A nanobody against a bacterial DUF4249 family protein

Let us begin with a tyrosine. It sat on a strand of our target, a bacterial DUF4249 family protein, in a hydrophobic patch that it shared with a phenylalanine and several isoleucines. Charged side chains and a loop completed the site.

The target sequence: MKYLVQLSIVMMFLIHGCVKPPEYSDGLLENIPAVINESDYFSLSILGDNYTDNKEWGLLFSTNPANLLLTTVIVKDVNIAASDSNFLYLINDLGDTVFNAIILNDFIFTSLDSLNVIGNPKKVIFDGKKFTGRLEYQMIINN

The starting nanobody: EVQLVESGGGVVQPGGSLRLSCVASRIISDINIIAWYRQTPGNQRDWLATIFGRGITDYADSVKGRFTVSRDNAKNTVYLQMNSLRPEDTALYYCRDNGNNYWGQGTLVTVSS

The predicted pose of the binder on its target:
């Protein structure tokens, strides 16, 4: 009886003290990057609400110099202070930063790049400071 | 376009330390991405370290833990602190602004007893 009451109180406290799950939209959880990382495809999706973090992802692309990289970046619903810069970087296997974006407001960017020009994509970095908005970053390896 | 000039190279014994400087031609800010490279004769330039706008850093595995990149925006300068130097660190060292095809003369570091 005494232990059942103590257990019930702990269980009620755990239930009452459960953290509010992160809010989400369109299958995304707030401030939890969603990543697909494959041999020919990379996708990063962020639904941010005052999101401050720096994250990096090693890319798993299977490449040769004849390949093309199709890049799409979509940034929507941005609400950030002018002093709170947010950055997205693509690093190649030679250490060069071959794409960078400063997120200040909404934009759409698309490019097609030859790997013999930009080198092999190796790493993506997101450096966020109070990011509020939606970021979609996709890369596809094509012939 | 930011032009960068390297300095601080010299001769040092194995296990020693050296700090390289990379002085910019104009004010550097959160937009500028500055990287250090080194080159030995007959080889391609090897990337060592990058400092990104807000001061996030990235290092090649070969120097991680021994080299530290930092910046002082008030002095328009990026530093490379090199500790626990080894003979294989002997090279010509360059700094570079991202996307810039300009390579300066570099600064020579020699690690020998």
């Amino acid at each position: 009886m005494k232990y059942l009451v103590q257990l019930s109180i702990v269980m009620m406290f755990l239930i009452h003290g459960c953290v509010k799950p992160p809010e989400y939209s369109d299958g995304l959880l707030e401030n939890i990057p969603a990543v697909i990382n494959e041999s020919d495809y990379f996708s990063l999706s962020i639904l941010g609400d005052n999101y401050t973090d720096n994250k990096e992802w090693g890319l798993l692309f299977s490449t040769n110099p004849a390949n093309l990289l199709l890049t799409t970046v979509i940034v929507k619903d941005v609400n950030i202070a002018a002093s709170d810069s947010n950055f997205l970087y693509l690093i190649n296997d030679l250490g060069d930063t071959v794409f960078n974006a400063i997120i200040l407001n909404d934009f759409i960017f698309t490019s097609l790049d030859s790997l013999n020009v930009i080198g092999n994509p190796k790493k993506v970095i997101f450096d966020g400071k109070k990011f509020t908005g939606r970021l979609e970053y996709q890369m596809i390896i094509n012939n | 376009e930011v032009q960068l000039v390297e300095s601080g190279g010299g001769v040092v014994q194995p296990g020693g330390s050296l700090r390289l400087s990379c002085v910019a031609s104009r004010i550097i800010s959160d937009i500028n991405i500055i990287a250090w490279y080194r080159q030995t004769p007959g080889n391609q330039r090897d990337w060592l370290a990058t400092i990104f706008g807000r001061g996030i850093t990235d290092y090649a595995d070969s120097v991680k833990g021994r080299f530290t990149v930092s910046r002082d925006n008030a002095k328009n300068t990026v530093y490379l602190q090199m500790n626990s130097l080894r003979p294989e660190d002997t090279a010509l060292y360059y700094c570079r602004d991202n996307g810039n095809n300009y390579w300066g003369q570099g600064t020579l570091v020699t690690v020998s007893s």

All structures here were computed, and every binding outcome came from a prediction about the interface, with nothing measured. Numbering runs sequentially along each chain, without an antibody scheme.

At the start, the binder's I33 and F52 rested against that tyrosine, Y89. Binder R54 and R96 formed salt bridges with target D127 and D96, respectively. Each design was made from the best so far, which I will call the template.

1. The first swap, D58E in CDR2, was predicted to impair binding severely. Binder D58 had formed a salt bridge with target K123 while lying near the negative E56. Glutamate kept the charge and added a methylene, yet no reliable binding pose emerged. Perhaps the longer reach fitted poorly between those opposite charges.

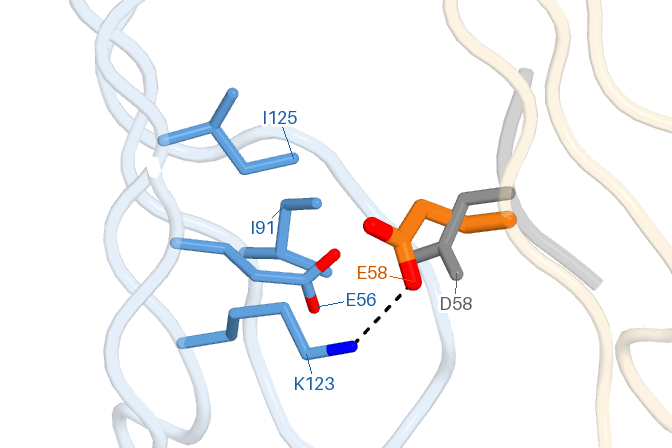
D58E near target E56, I91, K123 and I125, with the old side chain gray, the new one orange and target residues blue. These views use one predicted model apiece and draw its polar contacts as dashes; the discussion ignores those that don't recur across predictions.

2. D30Y+T50N, in CDR1 and CDR2, was expected to reduce affinity sharply. Binder D30 had only grazed target F87, and T50 had grazed target G95. An aromatic ring beside F87 might sound attractive, but the complex became uncertain, and such faint original contacts did not explain why.

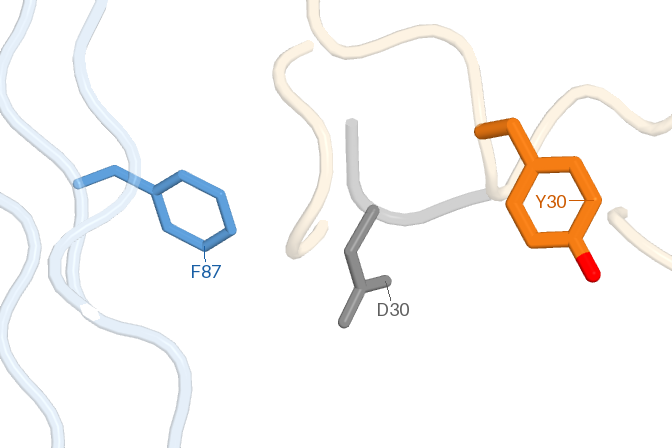
D30Y beside target F87, overlaid on the template's pose.

3. With D30M+T50V at the same positions, the nanobody was predicted to bind far more weakly. Both side chains were now hydrophobic, but no dependable packing against target F87 or G95 could be established. Either swap could have been responsible.

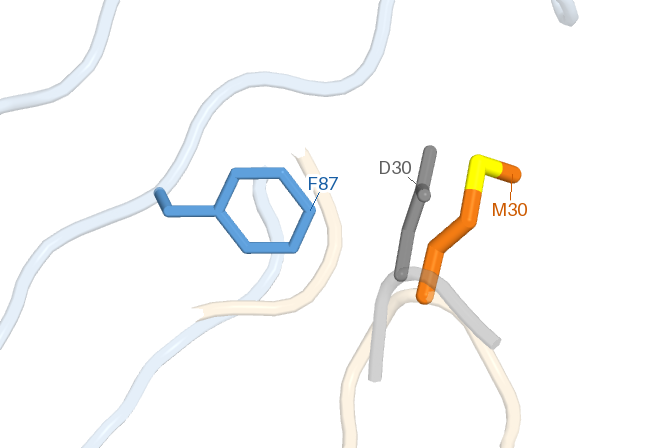
D30M and target F87, shown in the template's pose.

4. F52L+R96S, in CDR2 and CDR3, was predicted to impair binding greatly. The binder's F52 ring had lain against target Y89, I91 and I125, while R96 paired with the target's loop residue D96. The model could no longer place the binder with confidence. Less hydrophobic surface, a missing positive charge, or both plausibly accounted for that.

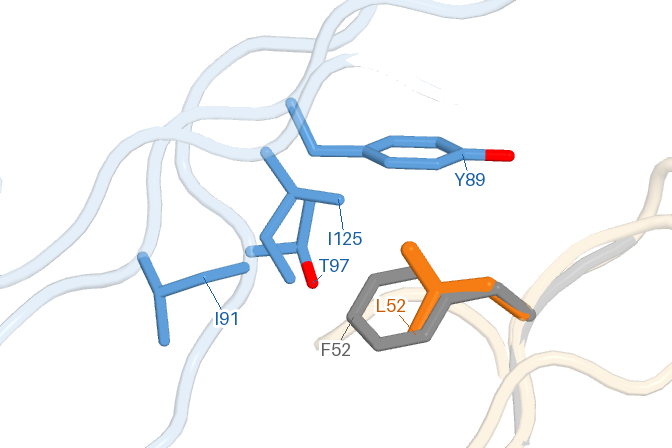
F52L on the template's pose, among target Y89, I91, T97 and I125.

5. I31V+G53P, in CDR1 and CDR2, was expected to enhance affinity. Binder I31 had lacked a steady partner, whereas the smaller valine packed against target I102. Glycine had brushed target Y89, and proline brushed F87 as well. Binder D58 also lost its close approach to target E56. New packing, a stiffer loop and less repulsion may all have helped, though their shares could not be separated. This design became the template.

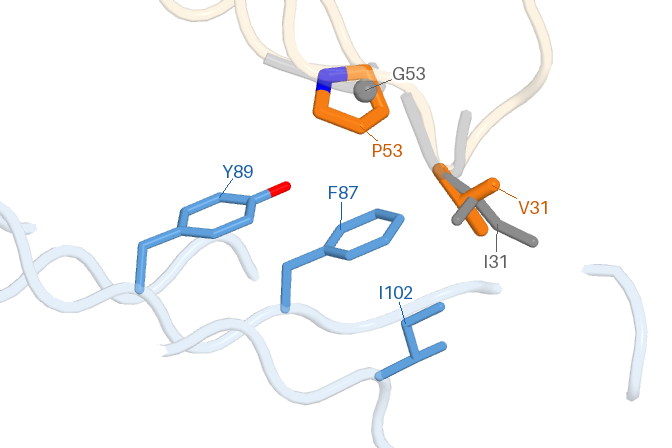
I31V+G53P with target F87, Y89 and I102.

6. Next came D30I+F52M, predicted to bind much more weakly. Binder D30 had only skimmed target S85 and F87, but F52 had covered the hydrophobic strands around Y89. No trustworthy pose remained. Flexible methionine may have been a poor substitute for a flat ring, although losing the aspartate could also have mattered.

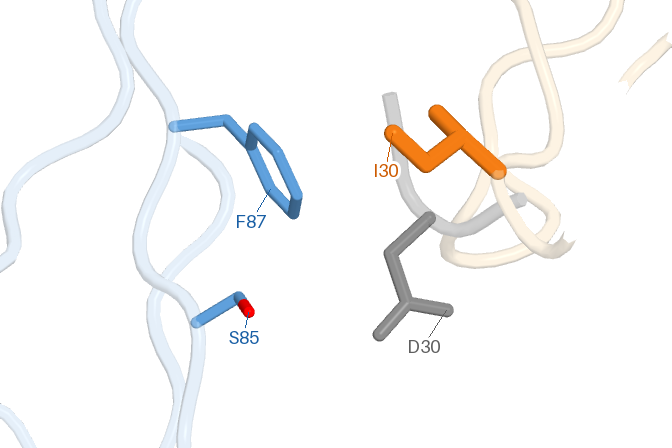
D30I near target S85 and F87, overlaid on the template's pose.

7. D30Y+P53T was expected to reduce affinity greatly. The new tyrosine found no lasting partner, while threonine packed against target F87, which proline had only brushed. Elsewhere, binder V31 left target I102, and binder D58 again approached target E56. Those changes may have outweighed the local gain in packing.

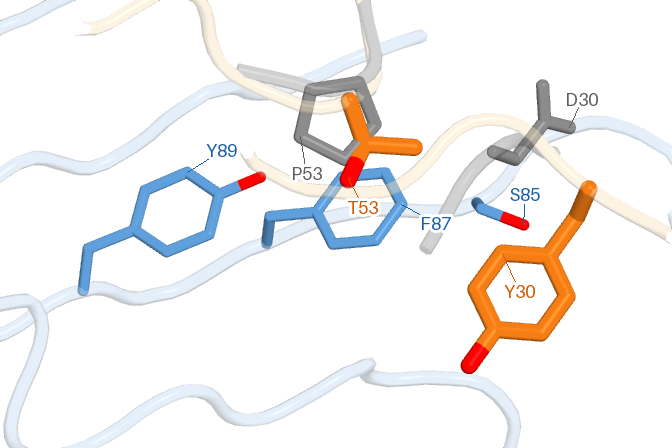
D30Y+P53T with target S85, F87 and Y89.

8. R54K, in CDR2, was predicted to impair binding severely. Consider how much the arginine had done: it hydrogen-bonded to the backbone of target S85 and D127, formed a salt bridge with D127, and leaned on F87, D127 and K129. Lysine preserved the charge but gave no convincing pose. This suggested that the site needed arginine's flat guanidinium group, which can donate hydrogen bonds in several directions.

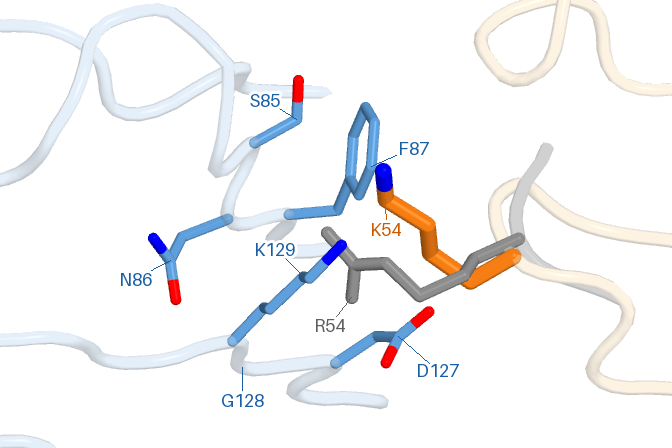
R54K on the template's pose, near target S85, F87, D127 and K129.

9. The design carrying V31A+F52M was predicted to bind far more weakly. Alanine shortened the side chain that had reached target I102, and methionine replaced the ring over target Y89, I91 and I125. The binder's placement became doubtful. Every design that replaced F52 fared badly, though each carried a second swap.

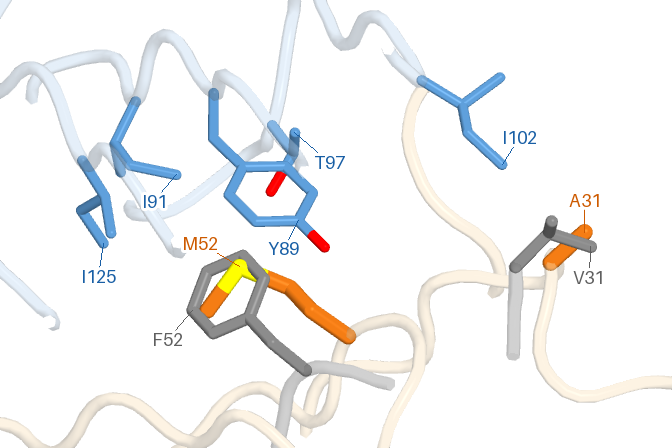
V31A+F52M with target Y89, I91, I102 and I125.

10. For R54D, the expectation was greatly reduced affinity. The swap removed arginine's hydrogen-bond donors and put a negative charge where the binder had faced target D127. No reliable pose was found. Repulsion was plausible, but the lysine result suggested that losing arginine was costly enough by itself.

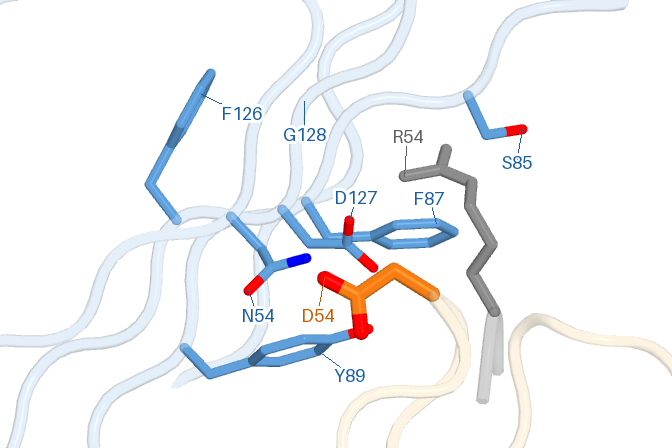
R54D on the template's pose, near target S85, F87 and D127.

11. I56H, also in CDR2, was predicted to impair binding. Isoleucine had rested against target N54 and D127. Histidine kept the N54 contact and added a hydrogen bond there, but lost the packing on D127, and binder D58 again lay close to target E56. The added bond apparently did not repay those costs.

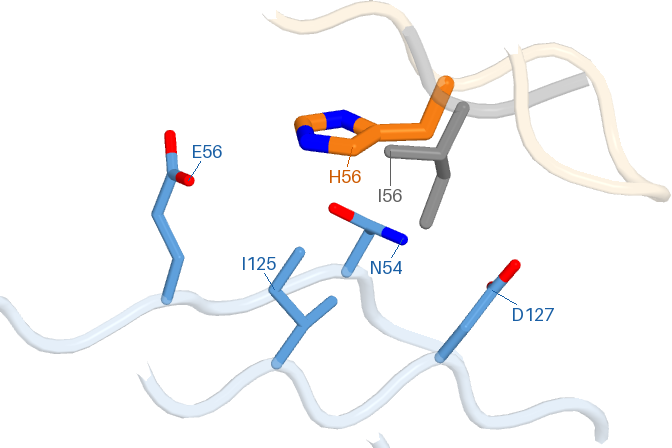
I56H among target N54, E56, I125 and D127.

12. With I56L+D58I, the nanobody was predicted to bind more tightly. Leucine stayed against target D127 but let go of N54. At binder position 58, the salt bridge to target K123 gave way to packing on I91 and I125. Exposed salt bridges often contribute little because water competes for the charges, so covering more hydrophobic surface may have been the better bargain, although neither swap was tested alone. Binder V31 and R54 lost their packing on target I102 and F87, respectively. Both swaps entered the template.

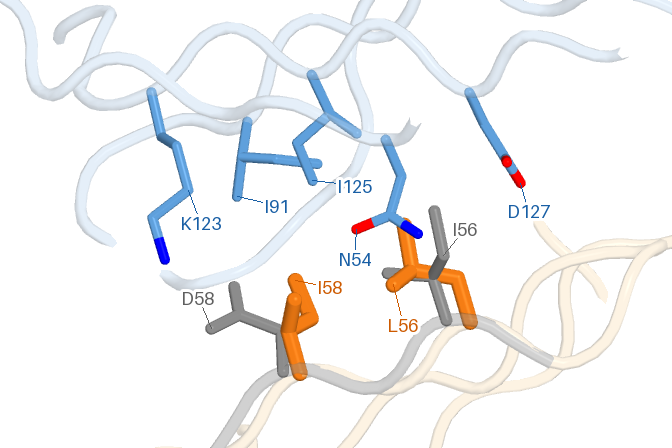
I56L+D58I with target N54, I91, K123, I125 and D127.

13. I33T+L56D, in CDR1 and CDR2, was expected to reduce affinity drastically. Binder I33 had nestled against target Y89, T97 and N100, and L56 against target D127. With both made polar, the complex could not be modelled confidently. Threonine may have covered the tyrosine less well, and aspartate may have repelled D127.

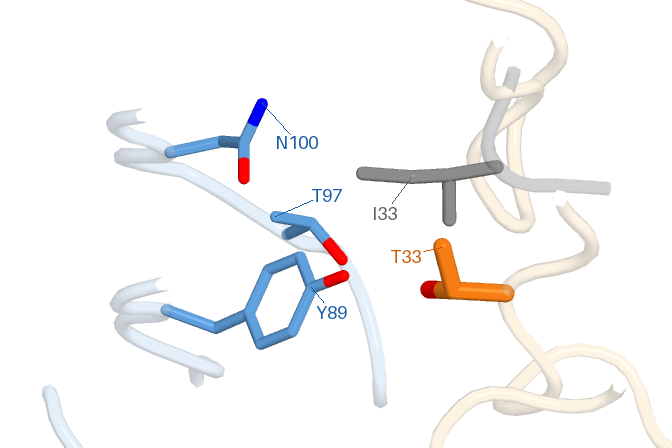
I33T beside target Y89, T97 and N100.

14. P53R+R54A was predicted to bind more weakly. In the template, proline had packed against target F87 and arginine had gripped S85 and D127. With the arginine moved back one position, the binder adopted a different pose. R53 formed a salt bridge with target D40 and lay against Y41, while A54 skimmed target I36 and Y41. These contacts apparently did not make up for the original ones.

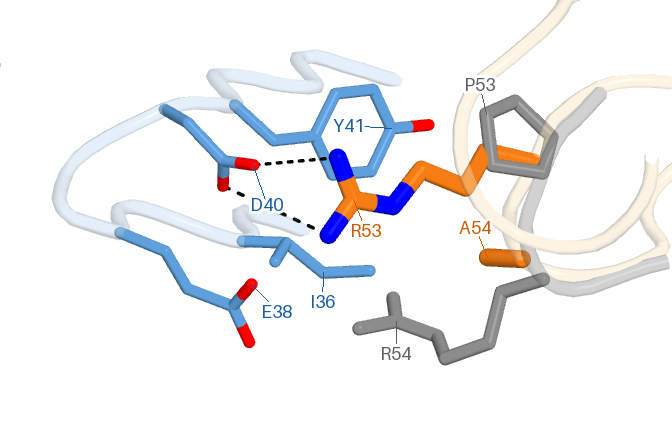
P53R+R54A near target I36, E38, D40 and Y41, with the template overlaid on this design's pose.

15. N98Q, in CDR3, was predicted to improve binding. In the template, asparagine had simply rested on target T97. Glutamine, one methylene longer, hydrogen-bonded to the backbone of target G95 and T97 and to the T97 side chain. The extra reach probably let its amide meet the loop at a better geometry. Binder V31 regained target I102, binder R54 regained target F87, and the swap was kept.

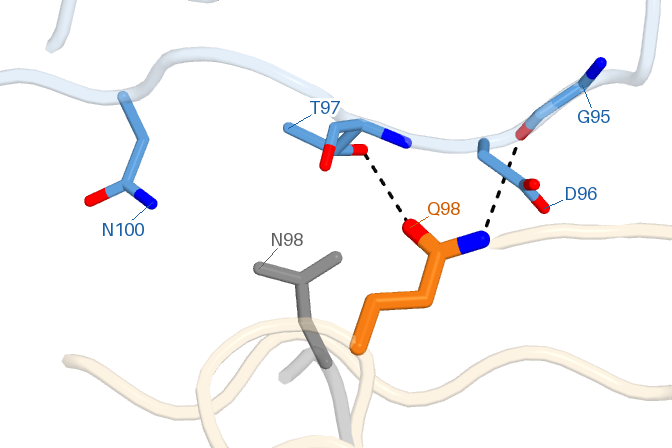
N98Q with target G95, D96, T97 and N100.

That last design was the best overall. It carried I31V+G53P+I56L+D58I+N98Q, had a confidently modelled interface, and was predicted to bind far more tightly than the starting nanobody.

Its sequence: EVQLVESGGGVVQPGGSLRLSCVASRIISDVNIIAWYRQTPGNQRDWLATIFPRGLTIYADSVKGRFTVSRDNAKNTVYLQMNSLRPEDTALYYCRDQGNNYWGQGTLVTVSS

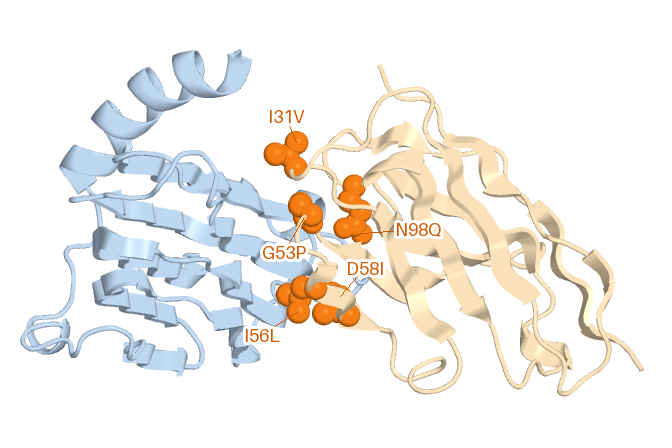
The final complex, with the target pale blue, the binder pale orange and side chains that differ from the start as orange spheres.

So what did this target want? Over its strands, the predictions favored hydrophobic cover: an aromatic ring at binder position 52 on target Y89, I91 and I125, with binder I33 also on Y89. Around them, binder V31, P53, L56 and I58 ended up against target I102, F87, N54 and I91, respectively, though these arrived in pairs and earned no individual credit.

At the polar edges, the predictions favored arginine at binder position 54 for target D127 and the nearby backbone, and glutamine at 98 for target G95 and T97. That loop was also held by binder R96 and framework Y37, both paired with target D96, and by framework W47 against G95.

The swaps to avoid, on these predictions, were replacing binder R54, even with lysine, and placing histidine at 56 or glutamate at 58. Designs that altered D30, I33, T50, F52 or R96, or put aspartate at 56, were also disfavored, with the caution that none of those swaps was tested alone.